Scientist: The target is a putative endoribonuclease L-PSP from Micrococcales, possibly just one domain of it: MSGAEFRNVDALGATYGAYSHLAEVNGVVYSSGIGPFDAATGSIPEGITAQAEAVVDNLERGLADVGLTLRDVVKVTVIIEDFAVNFPAVNAVYARRFPQPYPVRTVLGAALPGPLVAMDITAVRPQPGRGGNKETDSTQEEK

The starting nanobody, numbered sequentially along its chain, is: EVQLVESGGGVVQPGGSLRLSCVASRITYKLWFMAWYRQTPGNQRDWLATIFFEGGALYADSVKGRFTVSRDNAKNTVYLQMNSLRPEDTALYYCRDLGRQYWGQGTLVTVSS

Structure prediction before any mutation:
Amino acid sequence: MSGAEFRNVDALGATYGAYSHLAEVNGVVYSSGIGPFDAATGSIPEGITAQAEAVVDNLERGLADVGLTLRDVVKVTVIIEDFAVNFPAVNAVYARRFPQPYPVRTVLGAALPGPLVAMDITAVRPQPGRGGNKETDSTQEEK
Amino acid sequence: EVQLVESGGGVVQPGGSLRLSCVASRITYKLWFMAWYRQTPGNQRDWLATIFFEGGALYADSVKGRFTVSRDNAKNTVYLQMNSLRPEDTALYYCRDLGRQYWGQGTLVTVSS
């Protein structure tokens, strides 16, 4: 058995092929490619901006299942069909929805089987207390 | 523009079966993410089933266990197998391309006792 925990997220619906929604290994969470699908029906919203919003909403749903948010994301891969036409709208949604500082990012153009945009992420679970410096007497500039 | 064409509707007795087919008007247009809906007069179209490009499927509760969506990639065709039909399944049935939002013209299914 690998050291990874694989899971499917109910809020994302059933997996529709040979993949899991998430994998976690040593506090690092990887997602599958996340499309703009409605979990109950598989429908896709009309238009690139609405699809980009739906992808980010689905990323948030996946992260919430493991107690994380977009703030925990360190790497994003963005896949865009018809890149030259669609990148400006996808990027506008992305820049607004992801918190700063932005995660590292790869953006590429590819044909997608239905959606115009998809994303995957890598997130890192915070490890409170591991560093041992979470205290009130952190104001050491006097000394 | 791509047109989706449903076929296979007809009149059937309660308890009977029908298989609907959906093809694109352009032979090269790939049917990646497809859904089936049905509509009775005066009502909204009701979602029934979705089939994804890798073969996974979703079903509305009202048809689970009786309807099966499938695909034949060699024929570029999506199917809806309807078993154990009841009078309340009488409707106009549509396929829909979920990625591009195209609708078909519909095929009529009548289940009469």
């Amino acid at each position: 058995m690998s050291g990874a925990e694989f899971r499917n997220v109910d809020a994302l619906g059933a997996t529709y092929g040979a993949y899991s929604h998430l994998a976690e290994v040593n506090g690092v969470v990887y997602s599958s490619g996340i499309g703009p699908f409605d979990a109950a029906t598989g429908s896709i919203p009309e238009g690139i901006t609405a699809q980009a919003e739906a992808v980010v909403d689905n990323l948030e749903r996946g992260l919430a299942d493991v107690g994380l948010t977009l703030r925990d994301v360190v790497k994003v891969t963005v896949i865009i069909e018809d890149f030259a036409v669609n990148f400006p709208a996808v990027n506008a949604v992305y820049a607004r929805r992801f918190p700063q500082p932005y995660p590292v990012r790869t953006v590429l153009g590819a044909a997608l089987p239905g959606p115009l945009v998809a994303m995957d992420i890598t997130a890192v679970r915070p490890q409170p207390g591991r560093g041992g410096n979470k205290e009130t007497d952190s104001t050491q500039e006097e000394k | 523009e791509v047109q989706l064409v449903e076929s296979g509707g007809g009149v059937v007795q309660p308890g009977g079966s029908l298989r609907l087919s959906c093809v694109a008007s352009r032979i090269t247009y790939k049917l990646w993410f497809m859904a089936w809906y049905r509509q009775t007069p005066g009502n909204q179209r009701d979602w029934l089933a979705t089939i994804f490009f890798e073969g996974g499927a979703l079903y509305a509760d009202s048809v689970k266990g009786r309807f099966t969506v499938s695909r034949d990639n060699a024929k570029n065709t999506v199917y809806l197998q309807m078993n154990s039909l009841r009078p309340e399944d009488t409707a106009l049935y549509y396929c829909r391309d979920l990625g591009r939002q195209y609708w078909g013209q519909g095929t009529l299914v009548t289940v009469s006792s």

All structures and changes in binding here are predictions, not measurements.

What does R100→G do in the binder's CDR3?

Colleague: Predicted affinity falls sharply. R100 forms a salt bridge with the target's E81, and with glycine there the binder has no reliable placement. Losing that long, positively charged side chain probably removes an anchor, and glycine may also loosen the loop.

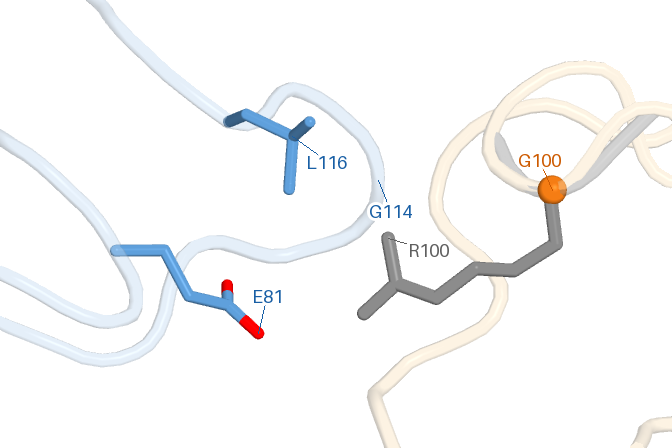
R100→G laid onto the earlier pose, with the old side chain in gray, the new residue in orange and target residues E81, G114 and L116 in blue. Each close-up shows one of several predicted models, with close polar atoms joined by dashes; the text goes by what most predictions agree on, which may be fewer bonds.

Scientist: What about F33→A, in CDR1?

Colleague: That design is predicted to bind worse. The F33 ring rests against the target's F37 and P115, while the alanine version yields no trustworthy pose. A methyl group is probably too small to cover this hydrophobic patch.

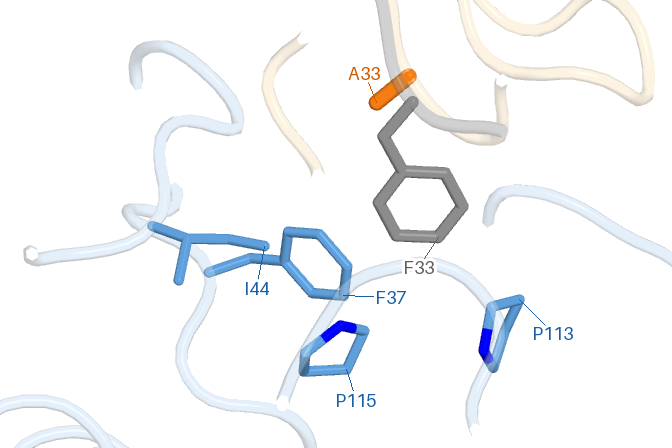
F33→A beside target residues F37, I44, P113 and P115.

Scientist: And G56→P, in CDR2?

Colleague: It is predicted to be tolerated, ranking about level with the baseline. Glycine only grazes the target's Y16, and proline leans against A14. The loop seems to accept a stiffer residue without benefiting, so the baseline keeps G56.

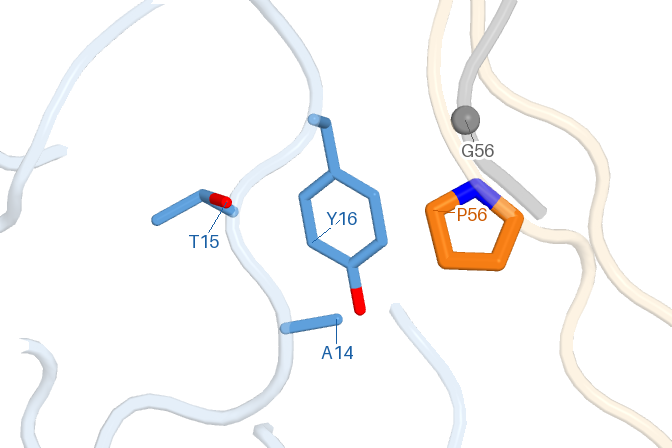
G56→P with target residues A14, T15 and Y16.

Scientist: How does T50→Y fare, also in CDR2?

Colleague: It ranks far worse. T50 hydrogen-bonds to the backbone of the target's T41, and the tyrosine design cannot be placed with confidence. Both side chains carry a hydroxyl, but tyrosine holds it much farther out on a bulky ring, which likely spoils that close fit.

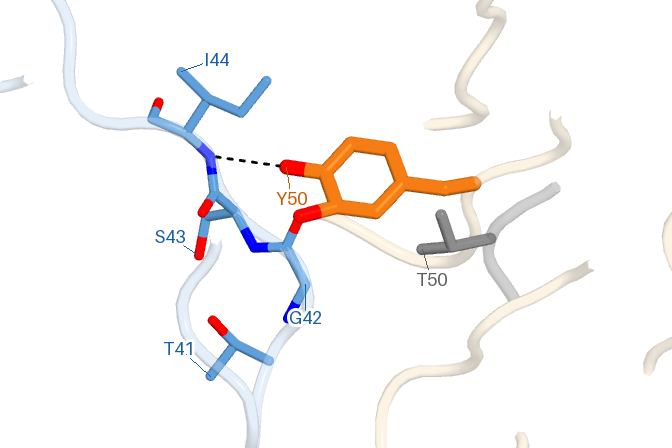
T50→Y near target residues T41, G42, S43 and I44.

Scientist: What happens with L58→N, farther along CDR2?

Colleague: The change is expected to reduce affinity. Leucine sits against the target's T41, whereas asparagine merely brushes Y16, A39 and A40. A polar amide seems a poor substitute for that nonpolar contact.

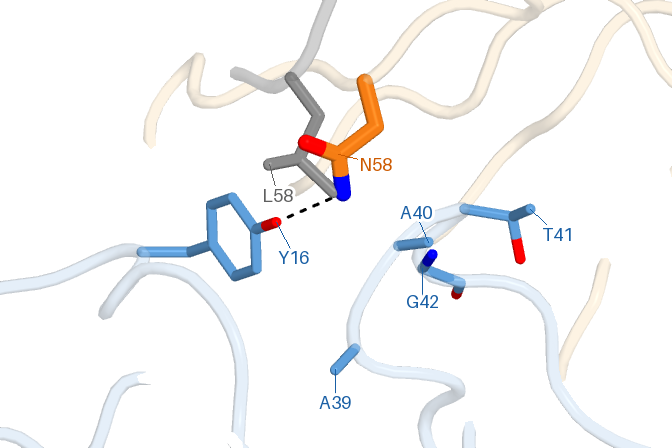
L58→N among target residues Y16, A39, A40, T41 and G42.

Scientist: And L58→K?

Colleague: This design also ranks worse than the baseline. Lysine lies along the target's Y16, A40 and T41 and hydrogen-bonds to the backbone of A39 and A40, so the contacts alone don't explain the loss. Perhaps they fail to repay the cost of immobilizing a flexible side chain and drawing its charge out of water.

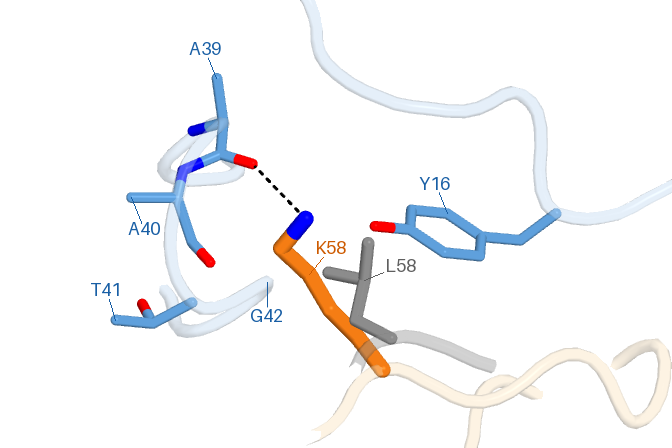
L58→K with target residues Y16, A39, A40, T41 and G42.

Scientist: What about L58→I?

Colleague: Predicted affinity rises, and this design becomes the baseline. Isoleucine meets the target's T41 just as leucine does, so the contacts give no clear reason. It is similarly hydrophobic but branches closer to the backbone, which may suit the local shape. Together with asparagine and lysine, it suggests a preference for a nonpolar side chain here.

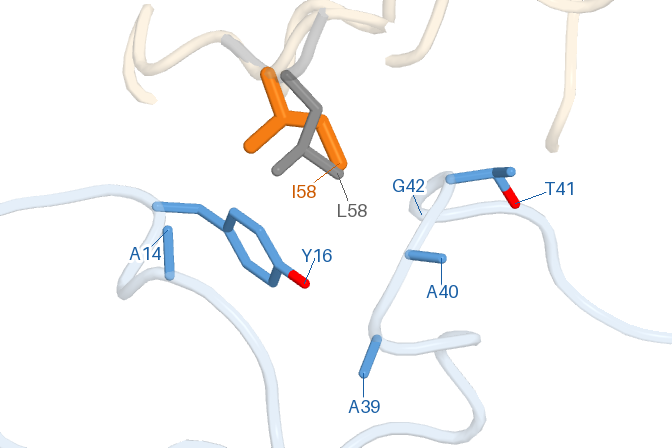
L58→I alongside target residues A14, Y16, A39, A40, T41 and G42.

Scientist: With I58 in place, what does E54→Y do in CDR2?

Colleague: It is predicted to be severely damaging. Glutamate touches the target's G17 and hydrogen-bonds to the backbone of A18. Tyrosine lies against Y16 and G17 but lacks that bond. A carboxylate is a good partner for an exposed backbone NH, and the ring's contact apparently cannot replace it.

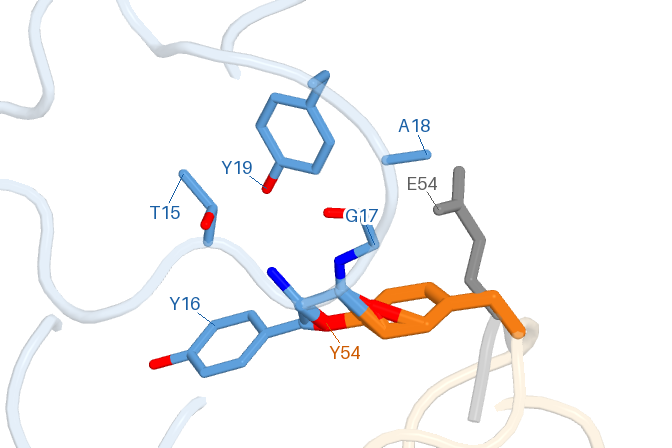
E54→Y next to target residues T15, Y16, G17, A18 and Y19.

Scientist: How about L31→S, in CDR1?

Colleague: The design is predicted to bind far worse. L31 has no consistent contact with the target, yet with serine no dependable pose emerges. Direct contacts cannot account for this. The leucine may support the loop that presents its neighbors W32 and F33, though that is only an inference.

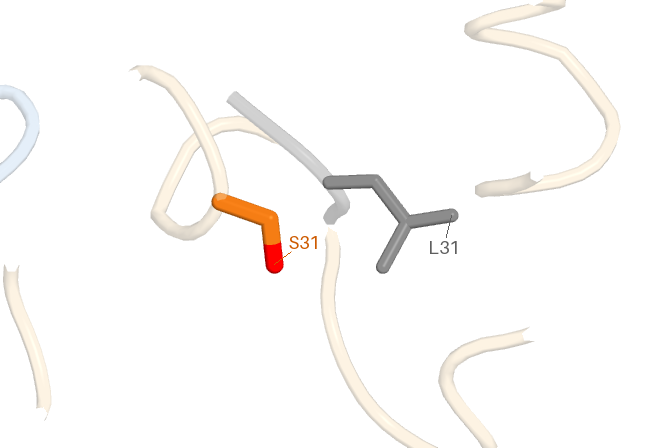
L31→S, with no target residue close enough to be drawn.

Scientist: What comes of F52→N, in CDR2?

Colleague: Predicted affinity falls steeply. The F52 ring nestles against the target's Y16, F37 and G42. Asparagine stays with Y16, adding a hydrogen bond to its backbone, but gives up the others. The binder's F33 also trades G42 for Y16, and its E54 loses touch with G17. A small amide probably cannot fill this largely aromatic site.

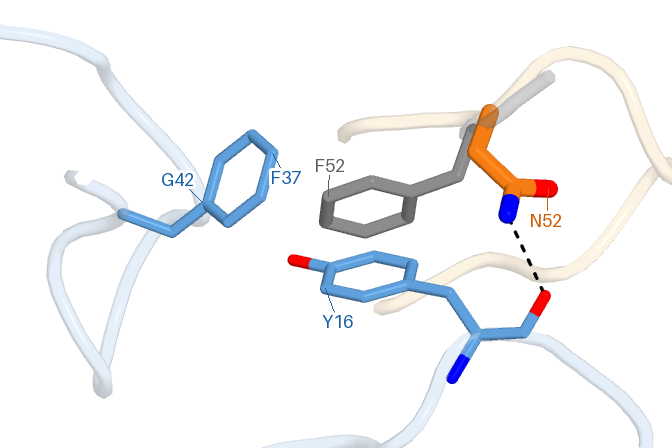
F52→N with target residues Y16, F37 and G42.

Scientist: Back at position 54, what does E54→L do?

Colleague: It ranks worse, though less drastically than tyrosine. Leucine contacts the target's Y16, G17 and Y19, and the binder's G56 gains a backbone-to-backbone hydrogen bond with Y16. However, the bond to A18 disappears, as does the salt bridge from the binder's R100 to E81. Both replacements for glutamate seem to trade useful polar contact for less useful packing.

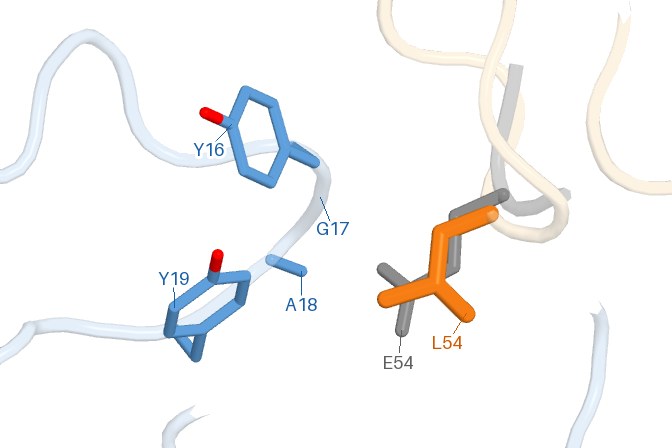
E54→L beside target residues Y16, G17, A18 and Y19.

Scientist: And F52→I?

Colleague: That is expected to reduce affinity greatly. Where phenylalanine spans the target's Y16, F37 and G42, isoleucine leaves the binder without a credible pose. Being hydrophobic is apparently not enough, and the ring's reach and flat face may matter.

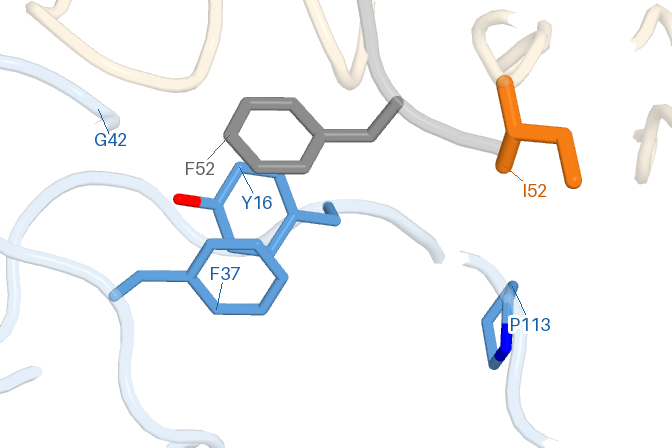
F52→I near target residues Y16, F37, G42 and P113.

Scientist: What about F52→V?

Colleague: It too ranks far worse. The pose is again uncertain, and valine is shorter still, so it is unlikely to bridge the target's Y16, F37 and G42. Polar or nonpolar, each replacement at 52 is smaller and lacks a ring, which suggests the site needs a broad aromatic surface.

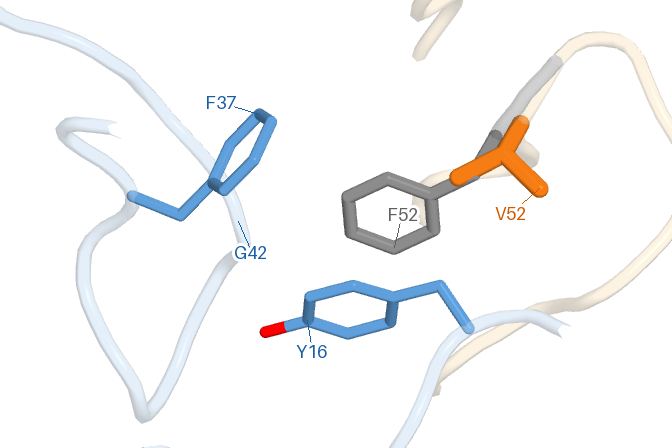
F52→V laid onto the earlier pose, with target residues Y16, F37 and G42.

Scientist: How does F33→L compare with the baseline?

Colleague: It is predicted to be advantageous, and the baseline now carries L33 along with I58. In the previous baseline, F33 touches the target's F37, G42 and I44. Leucine keeps F37 and I44, and the binder's R100 gains a hydrogen bond to the backbone of G114. Given the alanine result, this position seems to need hydrophobic bulk but no ring, and the slightly smaller leucine may let the nearby CDR3 settle in.

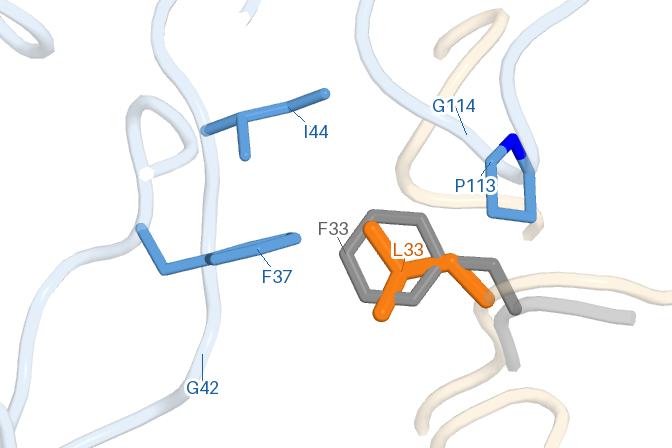
F33→L among target residues F37, G42, I44, P113 and G114.

Scientist: What does L98→W do in CDR3?

Colleague: The design is predicted to bind much worse. In the baseline, L98 only skims the target's G42, S43 and I44. Tryptophan presses against Y16 and F37, but the whole binder shifts and its R100 loses the bond to G114. The large ring may be competing for the surface that the binder's L33 and F52 occupy, so L98 stays.

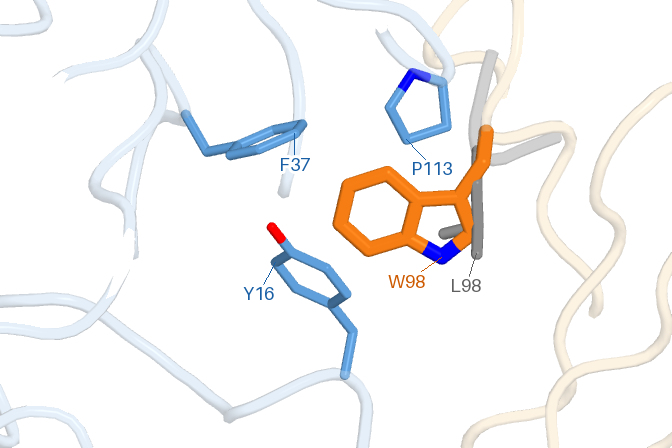
L98→W with the old binder laid onto the new pose, showing target residues Y16, F37 and P113.

Scientist: Which design is best overall?

Colleague: The one with F33→L + L58→I. It is predicted to bind far better than the starting nanobody, with moderate confidence in the modelled interface. Its sequence is: EVQLVESGGGVVQPGGSLRLSCVASRITYKLWLMAWYRQTPGNQRDWLATIFFEGGAIYADSVKGRFTVSRDNAKNTVYLQMNSLRPEDTALYYCRDLGRQYWGQGTLVTVSS

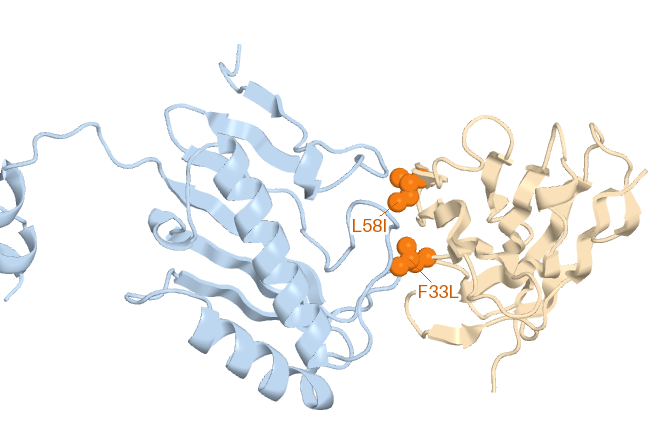
The whole final complex, with the target in pale blue, the binder in pale orange and the side chains that differ from the start as orange spheres.

Scientist: So what does this target want from a binder?

Colleague: The site is made largely of loops, and the predictions favor well-fitted hydrophobic side chains there, with polar groups that meet the target's backbone. On the binder, that means an aromatic ring at 52 against the target's Y16, F37 and G42, a leucine-sized group at 33 against F37 and I44, and isoleucine at 58 against Y16 and T41.

They also favor arginine at 100, pairing with the target's E81 and bonding to the G114 backbone, and a small hydroxyl side chain at 50 for the T41 backbone. Glutamate ranks best of the residues tried at 54, although the final model shows it only touching G17, so the importance of the A18 bond is uncertain. The binder's W32 and F53 meet P113, W47 meets T41, and Q101 meets I44 and E46, but none of these is tested by a change.

The predictions argue against large rings at 50, 54 and 98, polar or charged residues at 58, shrinking 52 or 100, and cutting 33 down to alanine. They favor keeping L31 despite its lack of steady target contact. Extra contacts alone are a poor guide here, since both gains in predicted affinity come from modest changes in the shape of a side chain that is already hydrophobic.